Interviewer: The target is an HNH endonuclease signature motif containing protein from Glutamicibacter protophormiae.

Target sequence: MLLDFGRTRRFVPEVLQRAVLARDRYCLVPGCTAAVEQLEFHHTDPFALGGETKLDKIAPGCKNHHIEFDHEVVKIVWVKGLPWVLLPRDRDPAQRLRRNYSPPGVPTSIPIPE

Starting minibinder: SEVELLIQFEIFIIVKGDPERRQIMIDIIKEFSEKNGIDLSPENVMKIRDRVNKSHGVNFPLSEEQIKTVYDFVQAN

A model of the two together, with the target as the first chain:
């Protein structure tokens, strides 16, 4: 069943991969130190919904965290064009939206939007 | 595709305060527009935005000012 997260054939064009790395720099999960070469690009809006691939729907994660994204153990929430993660309560009792890296002027932690 | 260009513009706006990330996006946008023969003039990009938003049922929130900002940075570099 480890192979089910392997919809690895959903391509993300190289130009979008470079753009996503410019936006997010690292795996989205705070504290993840996976090298850029180990990152995969996760579609947050699956093909089953019929949407086109968009950058605001593509998020980077290492292989381990991609599994957590696919199974919604770690949830990805889009706020103002940026993907954020919501960790499970046992890993983040504060239940805040978090980023590993944020561009200037963007915090690394915000409350869940209402 | 035209959707890809608009995504690049959105990312530029998000990262423009970081000179290193901003330059990466300038290089990406120039390379993409040259390869695909896309006119980056604000008038043309606004037409692209409006066409994509309508045909795909989406809402790229790129303002005219933001589109001009990307154009100015790309032309200067």
């Amino acid at each position: 069943m480890l192979l089910d997260f392997g919809r690895t054939r959903r391509f993300v064009p190289e130009v979008l991969q470079r753009a996503v790395l410019a936006r997010d720099r690292y795996c989205l999960v705070p504290g993840c130190t996976a090298a850029v070469e180990q990152l995969e690009f996760h579609h947050t809006d699956p093909f089953a919904l019929g949407g086109e691939t968009k950058l605001d729907k593509i998020a980077p994660g290492c292989k381990n965290h991609h599994i957590e994204f696919d199974h919604e153990v770690v949830k990805i929430v889009w706020v103002k064009g940026l993907p954020w993660v919501l960790l499970p309560r046992d890993r983040d009792p504060a239940q805040r939206l978090r980023r590993n890296y944020s561009p200037p002027g963007v915090p690394t932690s915000i409350p869940i939007p209402e | 595709s035209e959707v890809e260009l608009l995504i690049q513009f959105e990312i530029f706006i998000i990262v423009k305060g970081d000179p290193e990330r901003r330059q990466i996006m300038i290089d990406i946008i120039k390379e993409f527009s040259e390869k695909n023969g896309i006119d980056l003039s604000p008038e043309n990009v606004m037409k692209i935005r409006d066409r994509v938003n309508k045909s795909h049922g989406v809402n790229f929130p790129l303002s005219e000012e933001q589109i001009k900002t990307v154009y100015d940075f790309v032309q200067a570099n």

Designer: Every structure and binding outcome here is a prediction, with nothing measured.

Interviewer: What's the verdict on alanine in place of the binder's Ile7?

Designer: Unfavourable, with far weaker predicted binding. Ile7, in the first helix, rests against the target's Leu16 and Leu55. Alanine probably leaves that hydrophobic patch underfilled, and no reliable complex emerges.

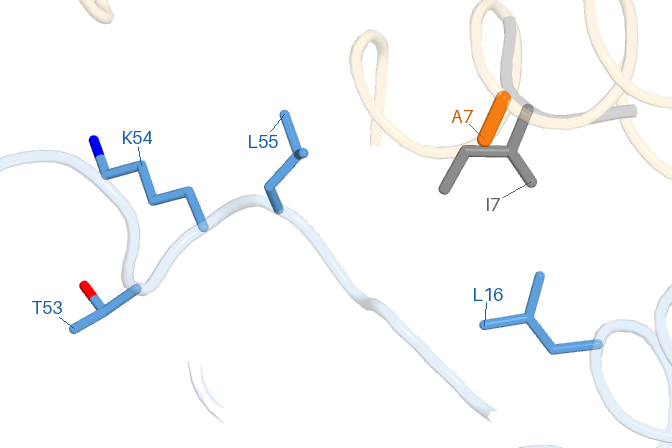
Alanine in place of Ile7 near target Leu16 and Leu55, with the old side chain gray, the new orange and target residues blue. Throughout, dashed lines are the polar contacts of just the one model drawn; the text follows the consensus of the predictions, so the two can differ.

Interviewer: Do methionine in place of Ile13, arginine in place of Ile14 and glutamate in place of Asp50 leave binding unchanged?

Designer: No, predicted binding drops sharply, with no dependable docking. Only Ile14 has steady contacts, with the target's Arg23 and Leu82, but these substitutions can't be judged separately.

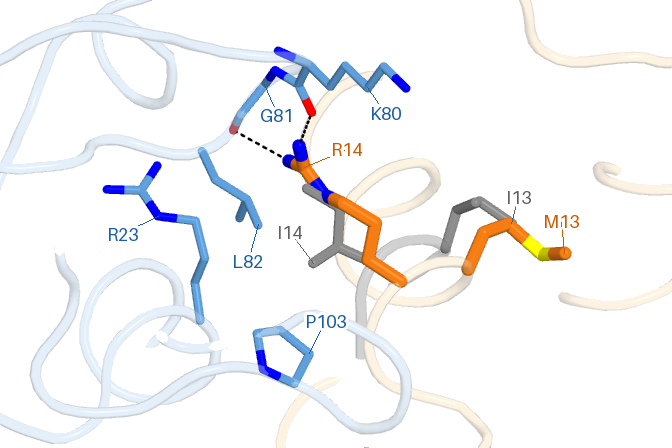
Arginine in place of Ile14 and methionine in place of Ile13, with target Arg23 and Leu82.

Interviewer: What's the binding outcome of arginine in place of Ile14 with lysine in place of Ser55?

Designer: A large predicted reduction, again without a settled complex. Ser55, in the third helix, has no steady target contact. That casts suspicion on arginine displacing isoleucine's hydrophobic contacts, without isolating it.

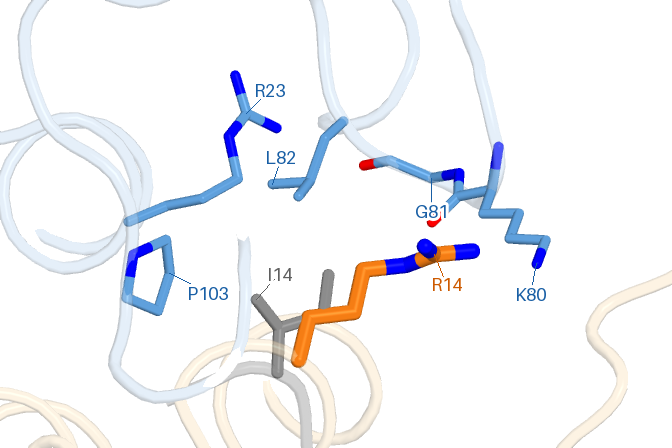
Arginine in place of Ile14, overlaid on the earlier pose near target Arg23 and Leu82.

Interviewer: What's the verdict on serine in place of Glu10?

Designer: Unfavourable: modelled binding is far weaker and the docking uncertain. Glu10, in the first helix, lies near the target's similarly charged Asp56. Removing that charge would ordinarily ease repulsion, so the contacts don't explain this.

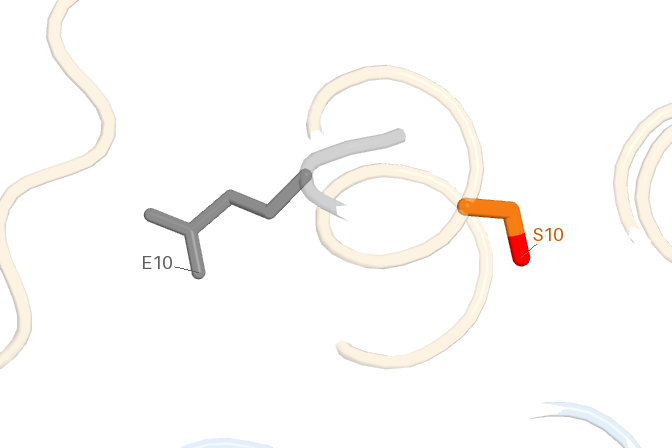
Serine in place of Glu10, overlaid on the earlier pose, with no target residue close enough to draw.

Interviewer: Does arginine in place of Gln8 leave binding unchanged?

Designer: No, predicted binding falls steeply. Gln8 grazes the target's Val15, while the arginine version finds no reliable placement. A charge may be poorly suited to that nonpolar neighbour.

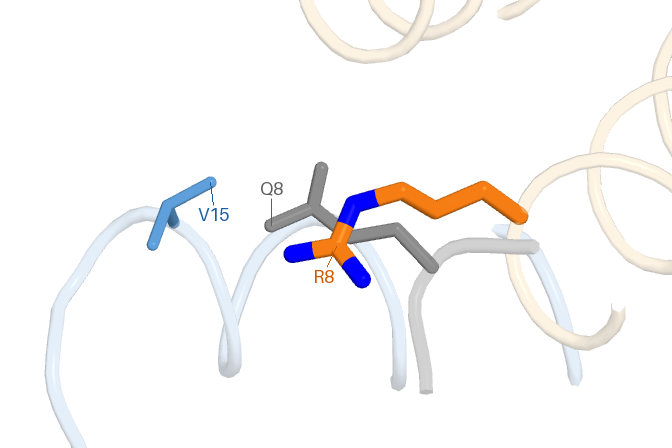
Arginine in place of Gln8 beside target Val15.

Interviewer: What's the binding outcome of lysine in place of Glu20?

Designer: A large computed reduction, with no trustworthy complex. Glu20, in the second helix, just reaches the target's Arg25, so lysine may turn a weak attraction into repulsion.

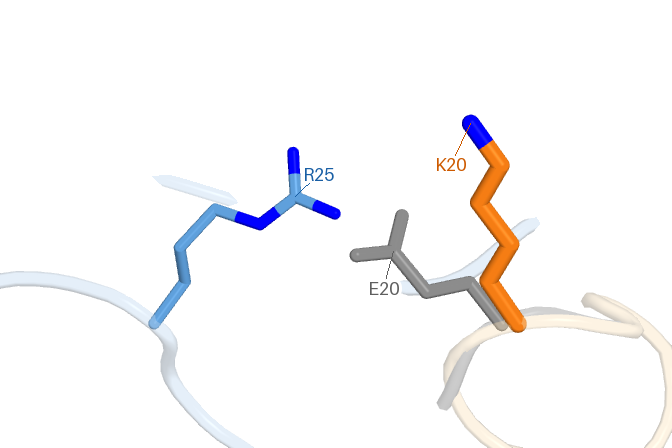
Lysine in place of Glu20, overlaid on the earlier pose near target Arg25.

Interviewer: What's the verdict on valine in place of Ile7 with lysine in place of Glu20?

Designer: Unfavourable, with much weaker predicted binding and unresolved docking. Valine offers less bulk to the target's Leu16 and Leu55, but the lysine is very damaging alone, so valine's effect is unknown.

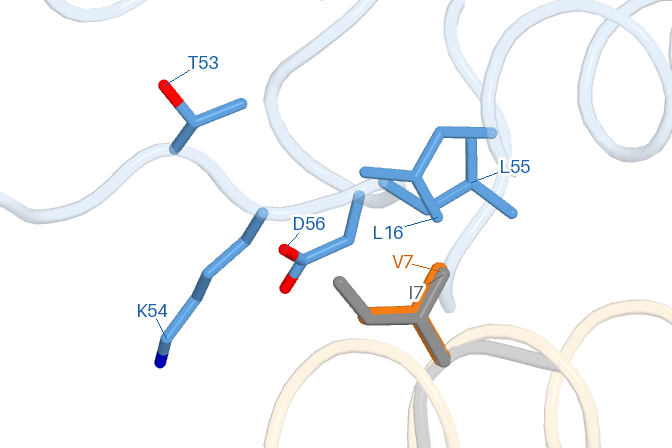
Valine in place of Ile7, overlaid on the earlier pose near target Leu16 and Leu55.

Interviewer: Does valine in place of Ile14 leave binding unchanged?

Designer: No, predicted binding goes down. Valine keeps the target's Leu82 but loses Arg23, probably through shorter reach, and the binder's Ile7 loses target Leu16. The starting design remains the current lead.

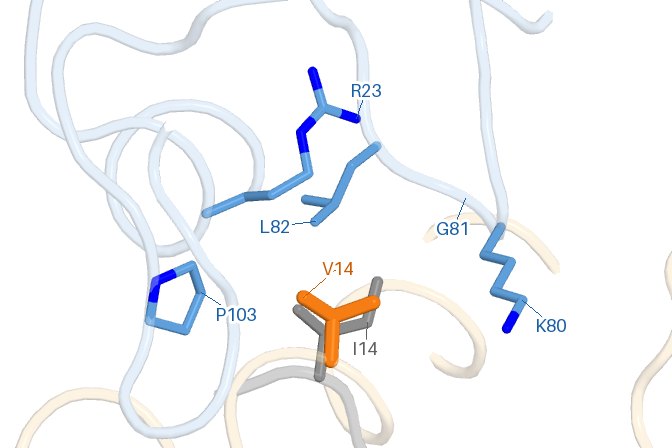
Valine in place of Ile14 near target Arg23 and Leu82.

Interviewer: What's the binding outcome of leucine in place of Gln8, arginine in place of Ile14 and threonine in place of Val70?

Designer: A predicted improvement, making this candidate the current lead. Leu8 nestles against the target's Val15, a hydrophobic match where glutamine only brushed it. Arg14 gives up target Arg23, keeps Leu82, adds Gly81 and hydrogen-bonds to Lys80's backbone. Position 70, in the fourth helix, has no steady contact either way. Leucine is a plausible contributor, given arginine's earlier showings, but nothing isolates it.

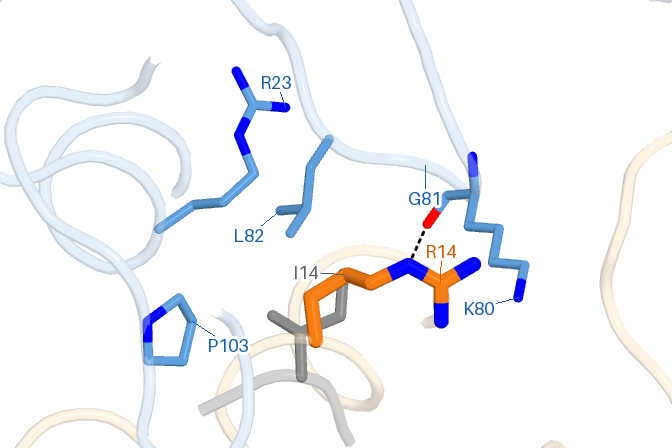
Arginine in place of Ile14 near target Lys80, Gly81 and Leu82.

Interviewer: What's the verdict on methionine in place of Arg14, glutamate in place of Arg21 and valine in place of Ile24?

Designer: Unfavourable: predicted binding is far below the current lead's, with no convincing complex. Methionine can't make Arg14's hydrogen bond, and Ile24 only skims the target's Ala22. Arg21 lies against target Ala22 and Arg25, so glutamate might relieve repulsion but sacrifice packing. The cause stays unclear.

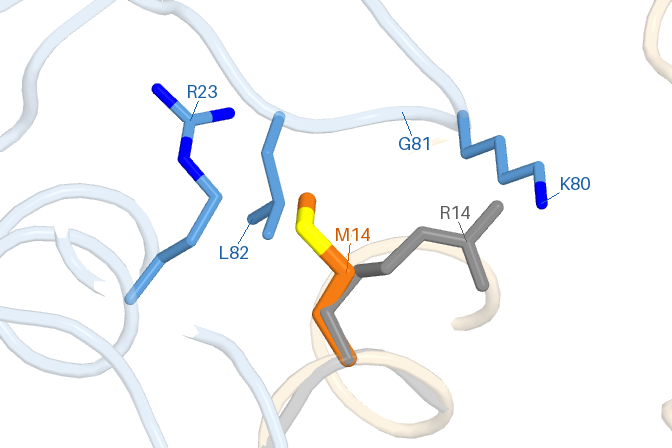
Methionine in place of Arg14, overlaid on the earlier pose near target Lys80, Gly81 and Leu82.

Interviewer: Does serine in place of Glu10 leave the current lead's binding unchanged?

Designer: No, predicted binding goes up, and the serine carries forward. Glu10 now only grazes the target's Gly81, and serine has no steady contact, so the gain lacks an evident explanation. The same substitution badly hurts the starting design, so context matters.

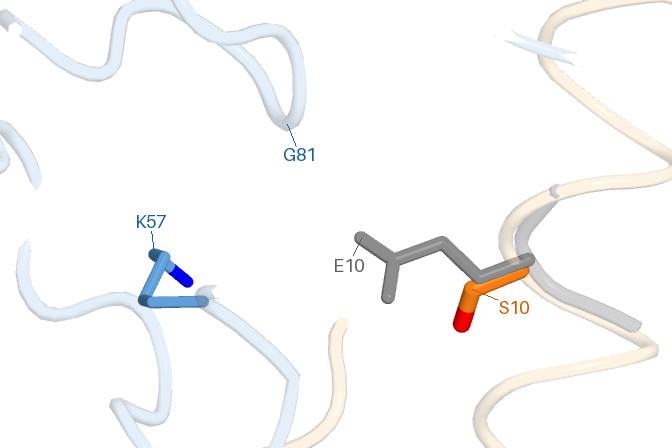
Serine in place of Glu10 near target Lys57 and Gly81.

Interviewer: What's the binding outcome of methionine in place of Arg14 alone?

Designer: No meaningful predicted shift, so arginine stays. Methionine loses the hydrogen bond to the target's Lys80 but lies along Gly81 and Leu82. Elsewhere, binder Val3, Leu8 and Ile11 lose target Leu55, Leu16 and Val20, respectively. The hydrogen bond appears dispensable, perhaps because either long side chain can cover Leu82.

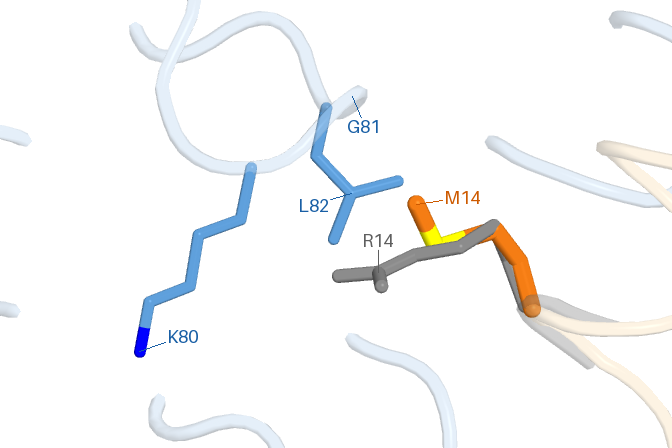
Methionine in place of Arg14 near target Lys80, Gly81 and Leu82.

Interviewer: What's the verdict on methionine in place of Ile13 with arginine in place of Ser41?

Designer: Favourable: predicted binding improves, and both join the current lead. Neither the helical position 13 nor the loop position 41 steadily touches the target, before or after. However, the binder's Arg21 gains a hydrogen bond to target Ala22's backbone and contact with Tyr101. The effect may be indirect, and neither substitution can claim it alone.

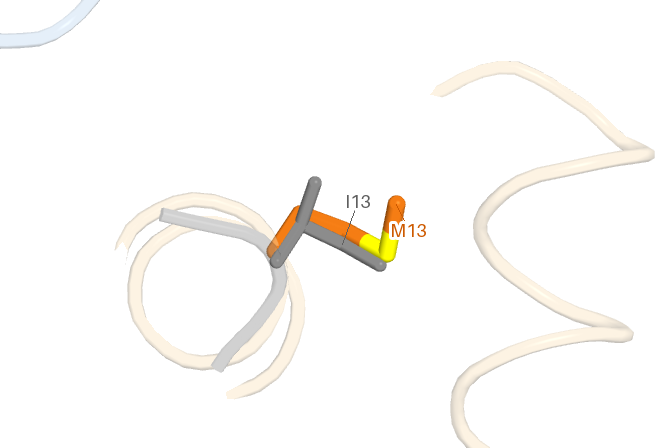
Methionine in place of Ile13, with no target residue close enough to draw.

Interviewer: Do methionine in place of Ile11 and aspartate in place of Met25 leave binding unchanged?

Designer: No, computed binding plunges and the docking becomes unreliable. Ile11 meets the target's Ala19, Val20 and Arg23, while Met25 covers Ala19 and Ala22. Burying aspartate against that nonpolar helix face is probably costly, though losing isoleucine's branched shape may also matter.

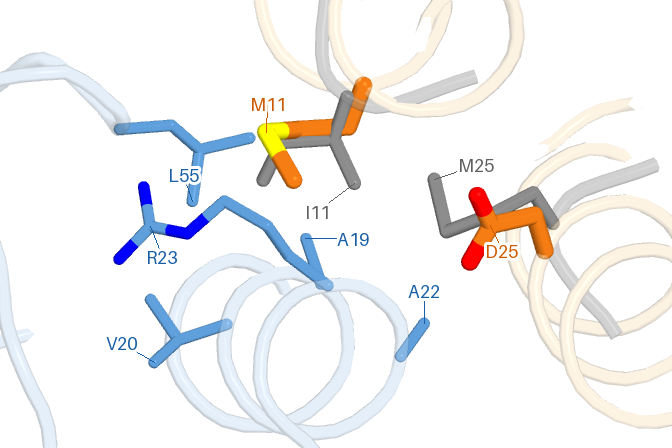
Methionine in place of Ile11 and aspartate in place of Met25, near target Ala19, Val20, Ala22 and Arg23.

Interviewer: What's the binding outcome of glutamate in place of Phe60?

Designer: A predicted reduction. From a binder loop, Phe60 covers the target's Thr53, Leu55 and Asp56. Glutamate holds none of them, plausibly because it lacks the ring and repels Asp56. Binder Leu8, Ile11 and His56 also lose target Leu16, Val20 and Leu55, respectively.

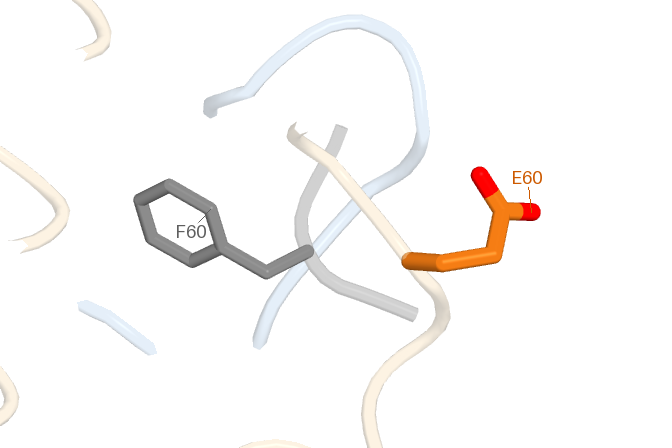
Glutamate in place of Phe60, with the old binder overlaid on the new pose and no target residue close enough to draw.

Interviewer: What's the verdict on glutamate in place of Arg14, leucine in place of Ile28 and lysine in place of Glu31?

Designer: Unfavourable, with far weaker predicted binding and no stable placement. In the current lead, Arg14 touches the target's Gly81 and Leu82, Ile28 leans on target Arg18, and Glu31 forms a salt bridge with that arginine. Lysine would turn the bridge into repulsion, a likely but unisolated cause.

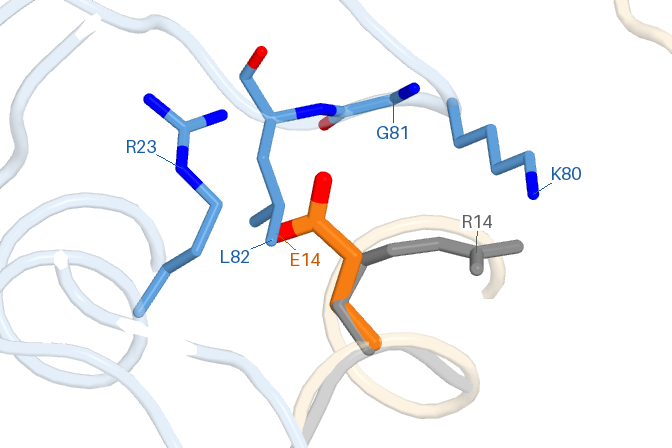
Glutamate in place of Arg14, overlaid on the earlier pose near target Gly81 and Leu82.

Interviewer: Which candidate is best overall?

Designer: The one carrying Leu8, Ser10, Met13, Arg14, Arg41 and Thr70. Its interface is confidently modelled, and its predicted binding far exceeds the starting design's.

Final sequence: SEVELLILFSIFMRVKGDPERRQIMIDIIKEFSEKNGIDLRPENVMKIRDRVNKSHGVNFPLSEEQIKTTYDFVQAN

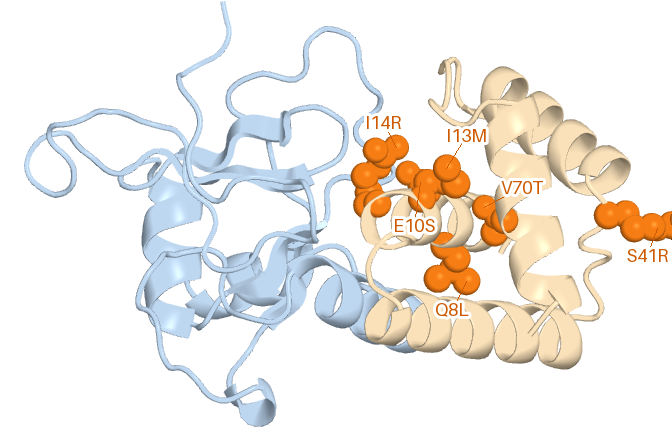
The whole final complex, target pale blue and binder pale orange, with side chains that differ from the start as orange spheres.

Interviewer: What does this target want from a binder?

Designer: The predictions favour hydrophobic cover for the target helix spanning Val15 to Arg23, supplied by the binder's Ile7, Leu8, Ile11, Met25, Ile28 and Phe32. They also favour aromatic Phe60 over target Leu55, and a long side chain at binder position 14, arginine or methionine, against target Leu82.

Polar contacts border this core: binder Glu31 pairs with target Arg18, Asp18 hydrogen-bonds to target Tyr101, and Arg21 to the backbone of target Leu21 and Ala22. Their individual worth is untested.

The predictions discourage alanine at binder position 7, valine at 14, arginine at 8, lysine at 20 and glutamate at 60. Combined substitutions also caution against aspartate at 25 and lysine at 31. Serine at 10 is favoured only once Leu8, Arg14 and Thr70 are present, so each substitution needs judging in the design that will carry it.